Designing a minibinder for a bacterial disulfide oxidoreductase

The starting design is a helical minibinder of 93 residues that rests mainly its second and fourth helices against the target, a bacterial disulfide oxidoreductase.

Target sequence: MNNSGPITADMTIAEVLQRYPEAEKTLDKYKLHCVGCEVASLETVAVGAATHGVEDLQELLKDLNAAINS

Starting design: SALEEALESMSAAAYERNVAYYERLARDKRFPRETRAVTRLIIRFMRLIIAELRADPDGSSRTTRRLRRVLLRLIRRYRRLVLRDARRRRANQ

The predicted pose of the binder on its target:
């Protein structure tokens, strides 16, 4: 139910970085950014969160959207 | 699909970077055995493609195309398994 910004769980990591470069640091914090990894970057935020053990997807989305609202 | 296009355009060096990513996941005991088994298959097929691309950098051979199709299905299966496991964890909280 978090609609506080444009980044959603269905966007790929690559799409987030392309549209919102400001999100890079937050993605790195959650270990969702693999530089030069074409296949991994095409995972959605949801798949990435599940892969890297991010337990609170809502908080991840809030952090990502906060990073771009500044 | 963007994944299909990426697999078709990636160099051997690009495949090597992605192998390293999946190797870490294959050793991660947080994942169920089924998911780790699929991850190991992904690594195996990427390595087969790397060998093909080193021998034939054009990457247009029938063998390379067949390997890419199998790899695509494996990656899609991996992604479904990871999402399924995440849904199951949320249902149990």
């Amino acid at each position: 139910m978090n609609n506080s910004g444009p980044i959603t769980a269905d966007m790929t990591i690559a799409e987030v970085l392309q549209r919102y470069p400001e999100a890079e640091k937050t993605l790195d914090k959650y270990k969702l950014h693999c530089v030069g990894c074409e296949v991994a970057s095409l995972e959605t935020v949801a798949v990435g969160a599940a892969t890297h053990g991010v337990e609170d997807l809502q908080e991840l989305l809030k952090d990502l959207n906060a990073a771009i609202n500044s | 699909s963007a994944l299909e296009e990426a697999l078709e355009s990636m160099s051997a060096a690009a495949y090597e970077r992605n192998v390293a990513y999946y190797e870490r996941l294959a050793r991660d005991k947080r994942f169920p055995r089924e998911t780790r088994a699929v991850t190991r298959l992904i690594i195996r097929f990427m390595r087969l493609i790397i060998a093909e691309l080193r021998a034939d950098p054009d990457g247009s051979s029938r063998t390379t195309r067949r390997l890419r199709r199998v790899l695509l299905r494996l990656i899609r299966r991996y992604r479904r398994l990871v999402l399924r496991d995440a849904r199951r964890r949320r249902a149990n909280q």

The binder's Leu3, Met10, Asn18, Tyr22 and Ile75 gather around target Val39, while its Tyr21 hydrogen-bonds to target Glu43 and His52. Farther along, the fourth helix lies against target Ala46, Val47, Ala50 and Thr51. All structures and binding outcomes here are computer predictions, not measurements.

1. Binder Arg79, in the fourth helix, touches target Glu43 and Val47 and hydrogen-bonds to the Val39 backbone. Will the target be bound less tightly after mutating Arg79 to His? No, more tightly, the prediction says, and His79 is kept. Histidine gives up the hydrogen bond but retains the packing, so a compact ring may fit this spot better.

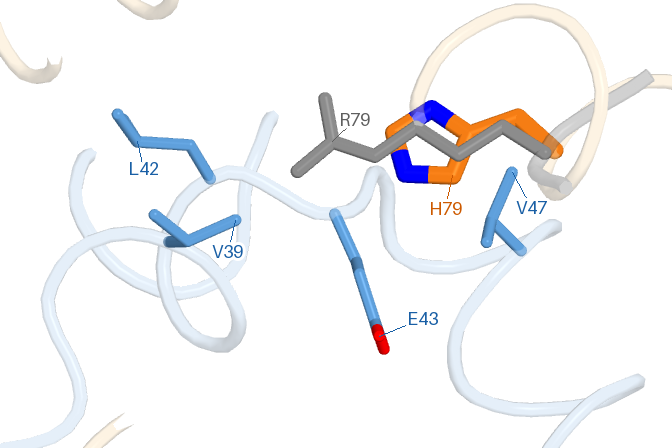
Arg79 to His, with the old side chain gray, the new one orange, and target Val39, Leu42, Glu43 and Val47 blue. Here and below, any dashes link polar atoms that lie close in one sampled model; the text goes by what most predictions agree on, which may be fewer bonds.

2. Binder Met10 touches target Val39, and binder Leu83 rests on target Ala46 and Val47. Are Met10 to Asp and Leu83 to Trp likely to harm binding? Yes, likely very harmful. No reliable bound arrangement emerges. Either charge beside a hydrophobic residue or crowding by tryptophan could be responsible.

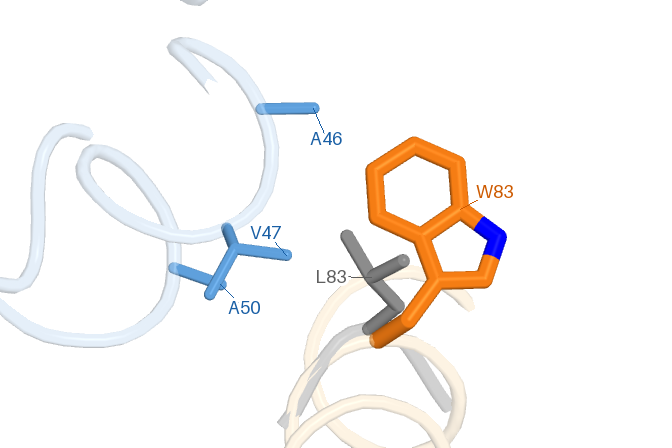
Leu83 to Trp, overlaid on the earlier pose, near target Ala46, Val47 and Ala50.

3. Binder Tyr21 lies against target Cys34, Ala40, Glu43 and His52, while binder Arg90 only grazes target Glu55. Does a variant with Tyr21 to Trp and Arg90 to Gln improve on the best design so far? No, it is a large predicted step backward, with no convincing placement. Losing tyrosine's fit and hydrogen bonds seems the likelier cause, though neither mutation is isolated.

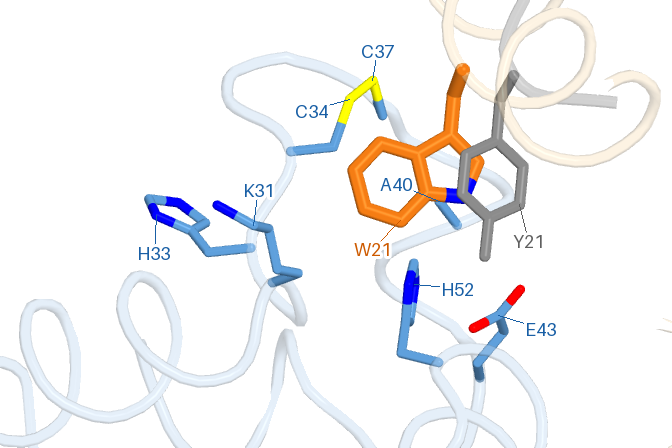
Tyr21 to Trp among target residues including Cys34, Ala40, Glu43 and His52.

4. Binder Arg30, in a loop, hydrogen-bonds to the backbone of target Thr51, and binder Val82 meets target Ala50. Is the binder improved by Arg30 to Gln with Val82 to Met? It appears not; predicted binding worsens sharply, and the binder's position becomes uncertain. Glutamine may fall short of the backbone, or methionine may be too long for its site.

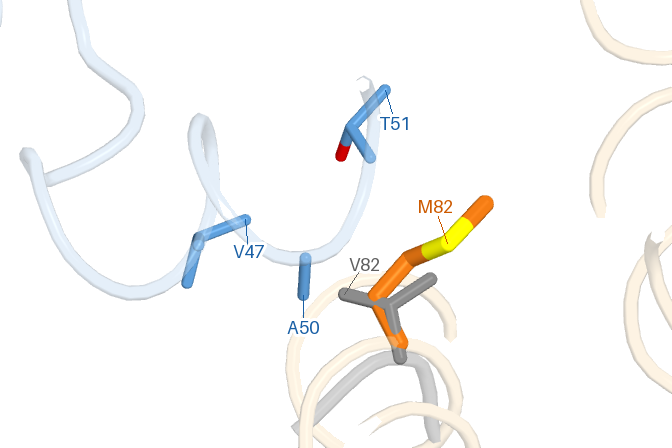
Val82 to Met beside target Val47, Ala50 and Thr51.

5. Binder Val82 faces target Ala50 from within the fourth helix. Will the target be held less tightly after Val82 to Pro? Yes, far less tightly in the prediction, which yields no dependable complex. Proline lacks the backbone hydrogen that a helix needs and probably distorts this part of the binding face.

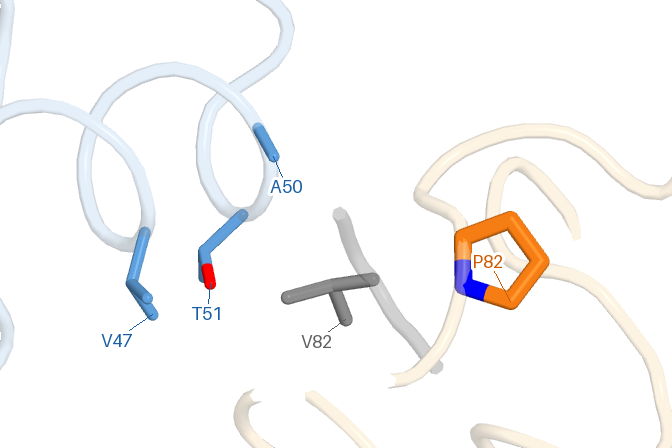
Val82 to Pro, overlaid on the earlier pose, near target Val47, Ala50 and Thr51.

6. Binder Leu3, in the first helix, touches target Leu42, while binder Val82 covers target Ala50. Are Leu3 to Ala and Val82 to Ser likely to hurt binding? Yes, the expected harm is severe, and the binder cannot be placed with confidence. Both mutations remove hydrophobic surface, so either or both could explain the loss.

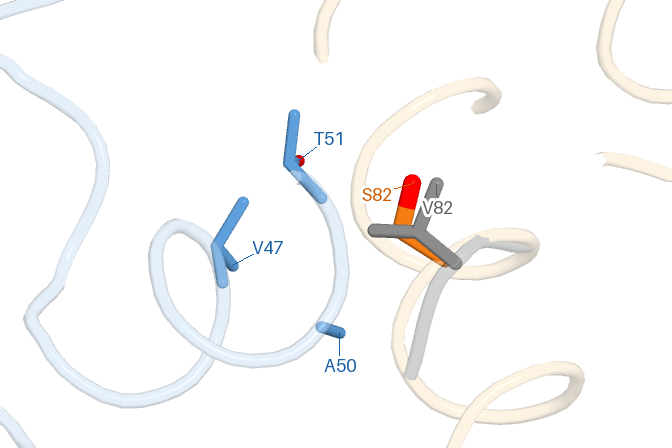
Val82 to Ser, superimposed on the earlier pose, with target Val47, Ala50 and Thr51.

7. Binder Leu83 sits against target Ala46 and Val47. Is the Leu83 to Phe variant an improvement for binding? No, it is predicted to be far worse, with no trustworthy pose. Hydrophobicity alone seems insufficient: a flat, rigid ring may not fit where branched leucine does.

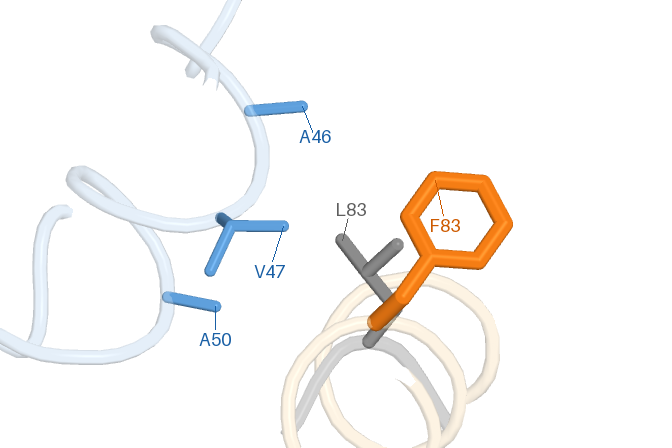
Leu83 to Phe beside target Ala46, Val47 and Ala50.

8. Binder Tyr78, in the fourth helix, hydrogen-bonds to target Thr51. Is the binder improved by Tyr78 to Phe? It appears not; predicted binding hardly changes, and tyrosine stays. The new ring packs against Thr51, which gains contact with binder Val82 and loses it with binder Leu25. The hydroxyl seems dispensable when a ring remains.

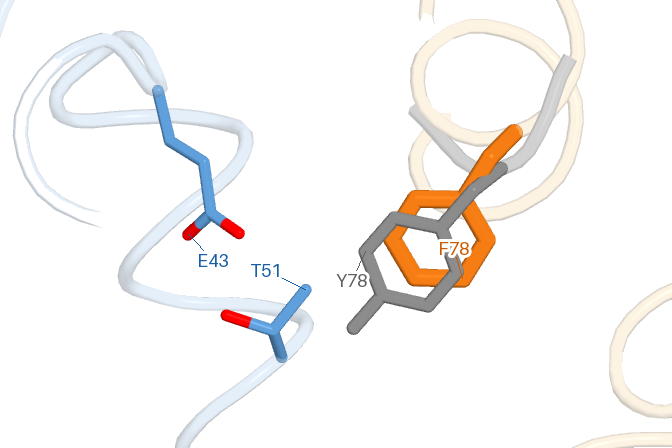
Tyr78 to Phe with target Glu43 and Thr51.

9. Will the target be bound less tightly after Tyr78 to Leu, at that same contact with target Thr51? Yes, modelled binding weakens. Leucine makes no lasting contact. Binder Tyr21 and Val82 gain contacts with target Thr51, but binder Arg30 loses its hydrogen bond there and binder Ile75 leaves target Val39. Since phenylalanine is tolerated, the ring's reach probably matters.

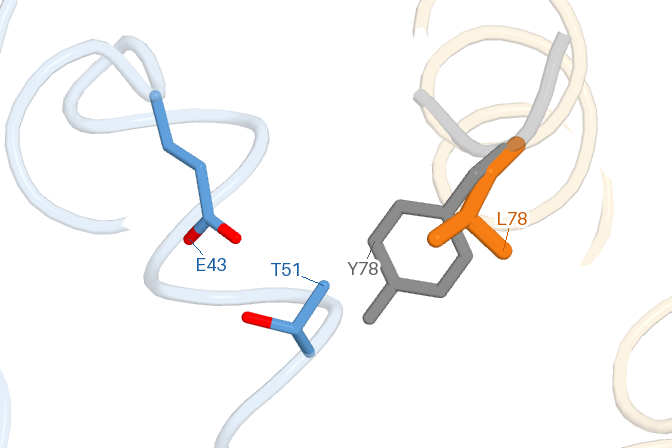
Tyr78 to Leu with target Glu43 and Thr51.

10. Binder Lys29, in a loop, makes no consistent contact, while binder His79 touches target Glu43 and Val47. Are Lys29 to Arg and His79 to Arg likely to harm binding? Yes, likely harmful. Yet Arg79 hydrogen-bonds to the backbone of target Val39 and Leu42, and binder Leu3 gains contact with Val39. These gains do not explain the decline, though it agrees with the earlier preference for histidine.

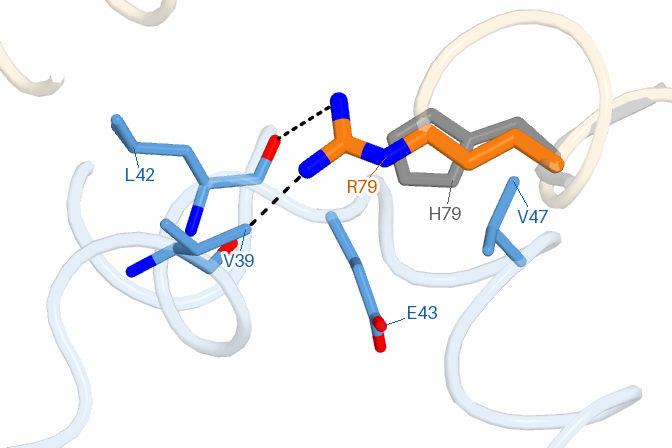
His79 to Arg near target Val39, Leu42, Glu43 and Val47.

11. Binder His79 and Leu83 share target Val47, and touch target Glu43 and Ala46 respectively. Does combining His79 to Tyr and Leu83 to Met improve on the best design so far? No, it is a large computed step backward. Both keep their partners, but binder Arg30 loses its bond to target Thr51, and binder Ile75 loses target Val39. The longer side chains may shift the binder, though their effects cannot be separated.

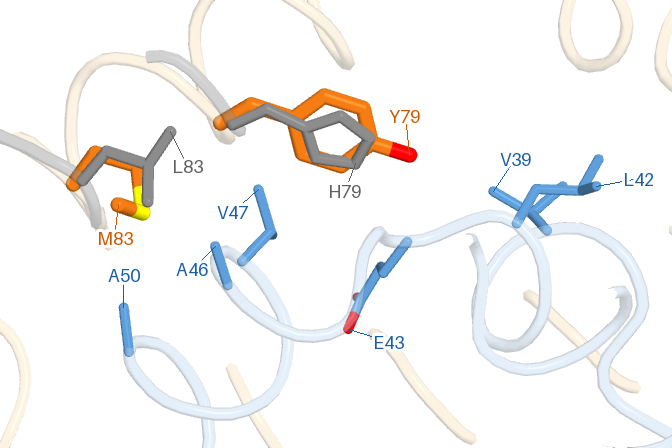
His79 to Tyr and Leu83 to Met among target residues including Glu43, Ala46 and Val47.

12. Binder Asn18, in the second helix, touches target Cys37 and Val39 and hydrogen-bonds to the Glu38 side chain and the Glu38 and Val39 backbone. Is the binder improved by Asn18 to Asp? It appears so; predicted binding strengthens, and Asp18 is kept. Its backbone bonds extend to target Ala40, although its bond to the Glu38 side chain goes, as does binder Arg17's salt bridge there. The carboxylate probably caps the start of a target helix, where free backbone NH groups welcome negative charge.

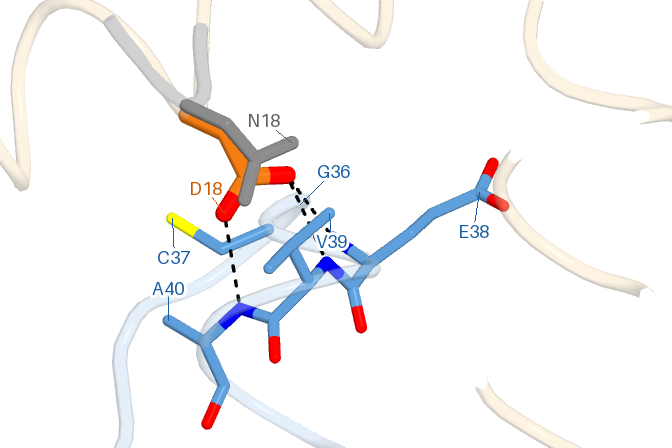
Asn18 to Asp beside target Gly36, Cys37, Glu38, Val39 and Ala40.

13. Binder Ala6, in the first helix, only brushes target Glu38 and Leu42. Will the target be held less tightly after Ala6 to Leu? Yes, less tightly, according to the prediction. Leucine packs against target Glu38, Val39 and Leu42, and binder Arg17 regains its salt bridge, so the contacts leave the loss unexplained.

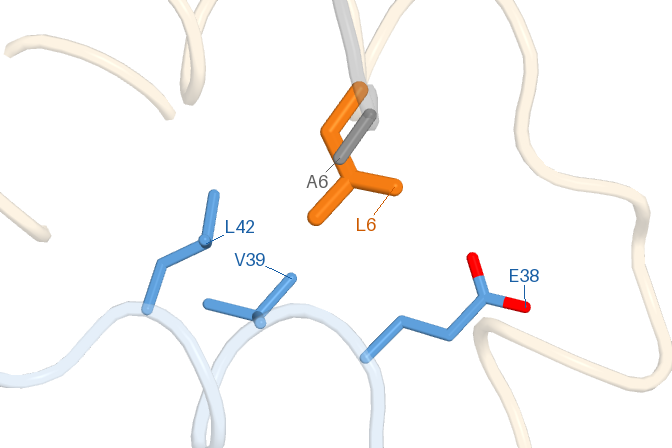
Ala6 to Leu near target Glu38, Val39 and Leu42.

14. Binder Leu7 grazes target Val39, and binder Leu25 rests on target Thr51. Are Leu7 to Val and Leu25 to Asn likely to hurt binding? Yes, likely harmful. Val7 remains peripheral, and Asn25 only skims target Thr51 and His52. Lost hydrophobic packing may outweigh the new contacts of binder Ala2 with target Leu42 and binder Arg30 with the target's His52 backbone.

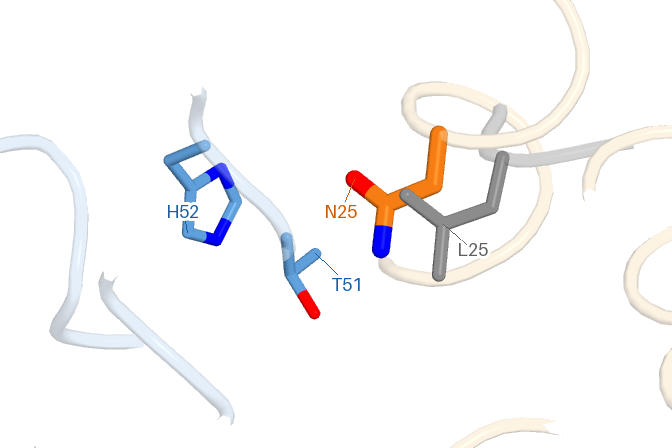
Leu25 to Asn beside target Thr51 and His52.

15. Binder Ala14 scarcely reaches target Glu38, while binder Leu83 covers target Ala46 and Val47. Is a variant with Ala14 to Ile and Leu83 to Gln an improvement? No, predicted binding falls steeply. Ile14 packs against Glu38, but Gln83 loses Ala46, and binder Arg17 loses its backbone bond to target Gly36. Polar glutamine may suit its hydrophobic patch poorly, or isoleucine may crowd its neighbors.

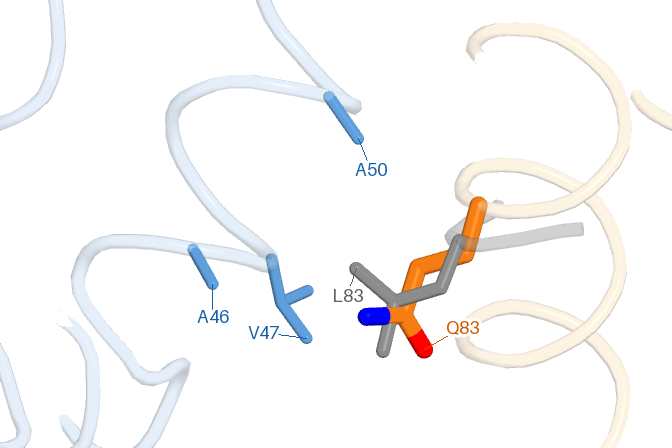
Leu83 to Gln with target Ala46, Val47 and Ala50.

16. Binder Leu3 now touches target Val39 and Leu42. Is the binder improved by Leu3 to Trp? It appears not; modelled binding worsens greatly. Tryptophan meets the same residues, so the contacts offer no explanation, though its bulk may be hard to accommodate.

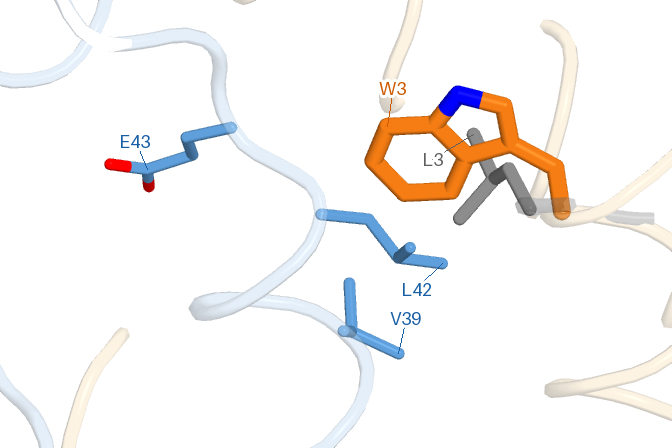
Leu3 to Trp near target Val39, Leu42 and Glu43.

17. Binder Glu4 and Ile43, in the first and third helices, have no lasting contact with the target. Will binding be less tight after Glu4 to Pro and Ile43 to Val? No, it is predicted to be tighter, and both are kept. Neither new residue engages the target, so any benefit is probably indirect, perhaps through the binder's own fold, and cannot be assigned to either alone.

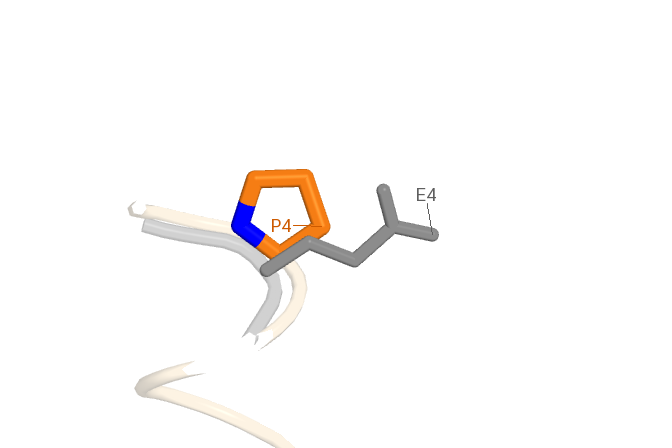
Glu4 to Pro, with no target residue close enough to draw.

18. Binder Tyr21 packs among target Cys34, Ala40, Glu43 and His52, hydrogen-bonding to Glu43 and His52. Is Tyr21 to Ile likely to harm binding? Yes, likely very harmful. Isoleucine touches only target Cys34 and Cys37, suggesting that this site depends on tyrosine's reach, its hydroxyl, or both.

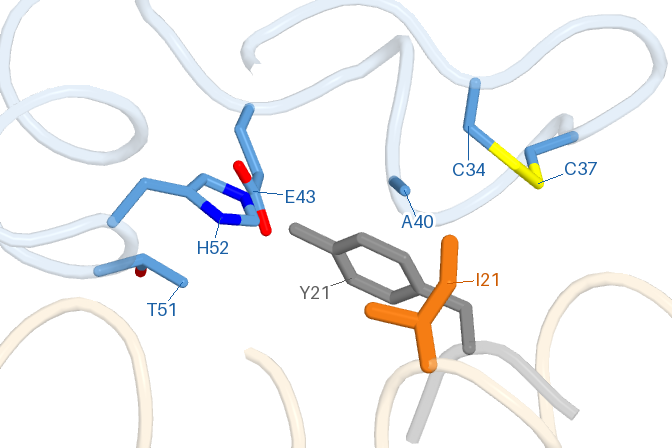
Tyr21 to Ile among target Cys34, Cys37, Ala40, Glu43, Thr51 and His52.

The best design overall carries Glu4 to Pro, Asn18 to Asp, Ile43 to Val and Arg79 to His. It has a confidently modelled interface and is predicted to bind far better than the starting design.

Final design: SALPEALESMSAAAYERDVAYYERLARDKRFPRETRAVTRLIVRFMRLIIAELRADPDGSSRTTRRLRRVLLRLIRRYHRLVLRDARRRRANQ

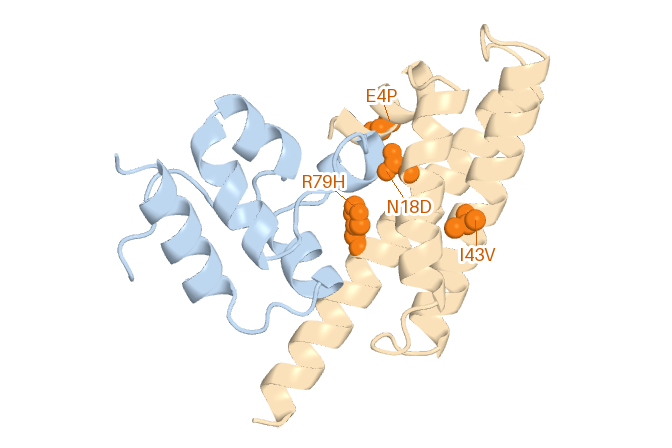
The final complex, with the target pale blue, the binder pale orange and the side chains that differ from the start as orange spheres.

Against this target, the predictions favor a hydrophobic cradle for target Val39, formed here by binder Leu3, Met10, Tyr22, Met46 and Ile75. Beside it, they favor aspartate at binder position 18 to meet the target backbone from Glu38 to Ala40, and tyrosine at 21 to reach target Glu43 and His52. Along the target helix from Ala46 to Thr51, they prefer an aromatic ring at binder position 78, histidine over arginine at 79, and modest aliphatic side chains: valine at 82 and leucine at 83 and, less certainly, at 25.

They disfavor large aromatic rings at binder positions 3 and 83, leucine at 6, proline at 82, and aliphatic replacements for the rings at 21 and 78. Polar residues at hydrophobic contacts also fare poorly, though that evidence comes only from paired mutations. Throughout, a side chain's fit appears to matter more to predicted binding than the contacts it adds.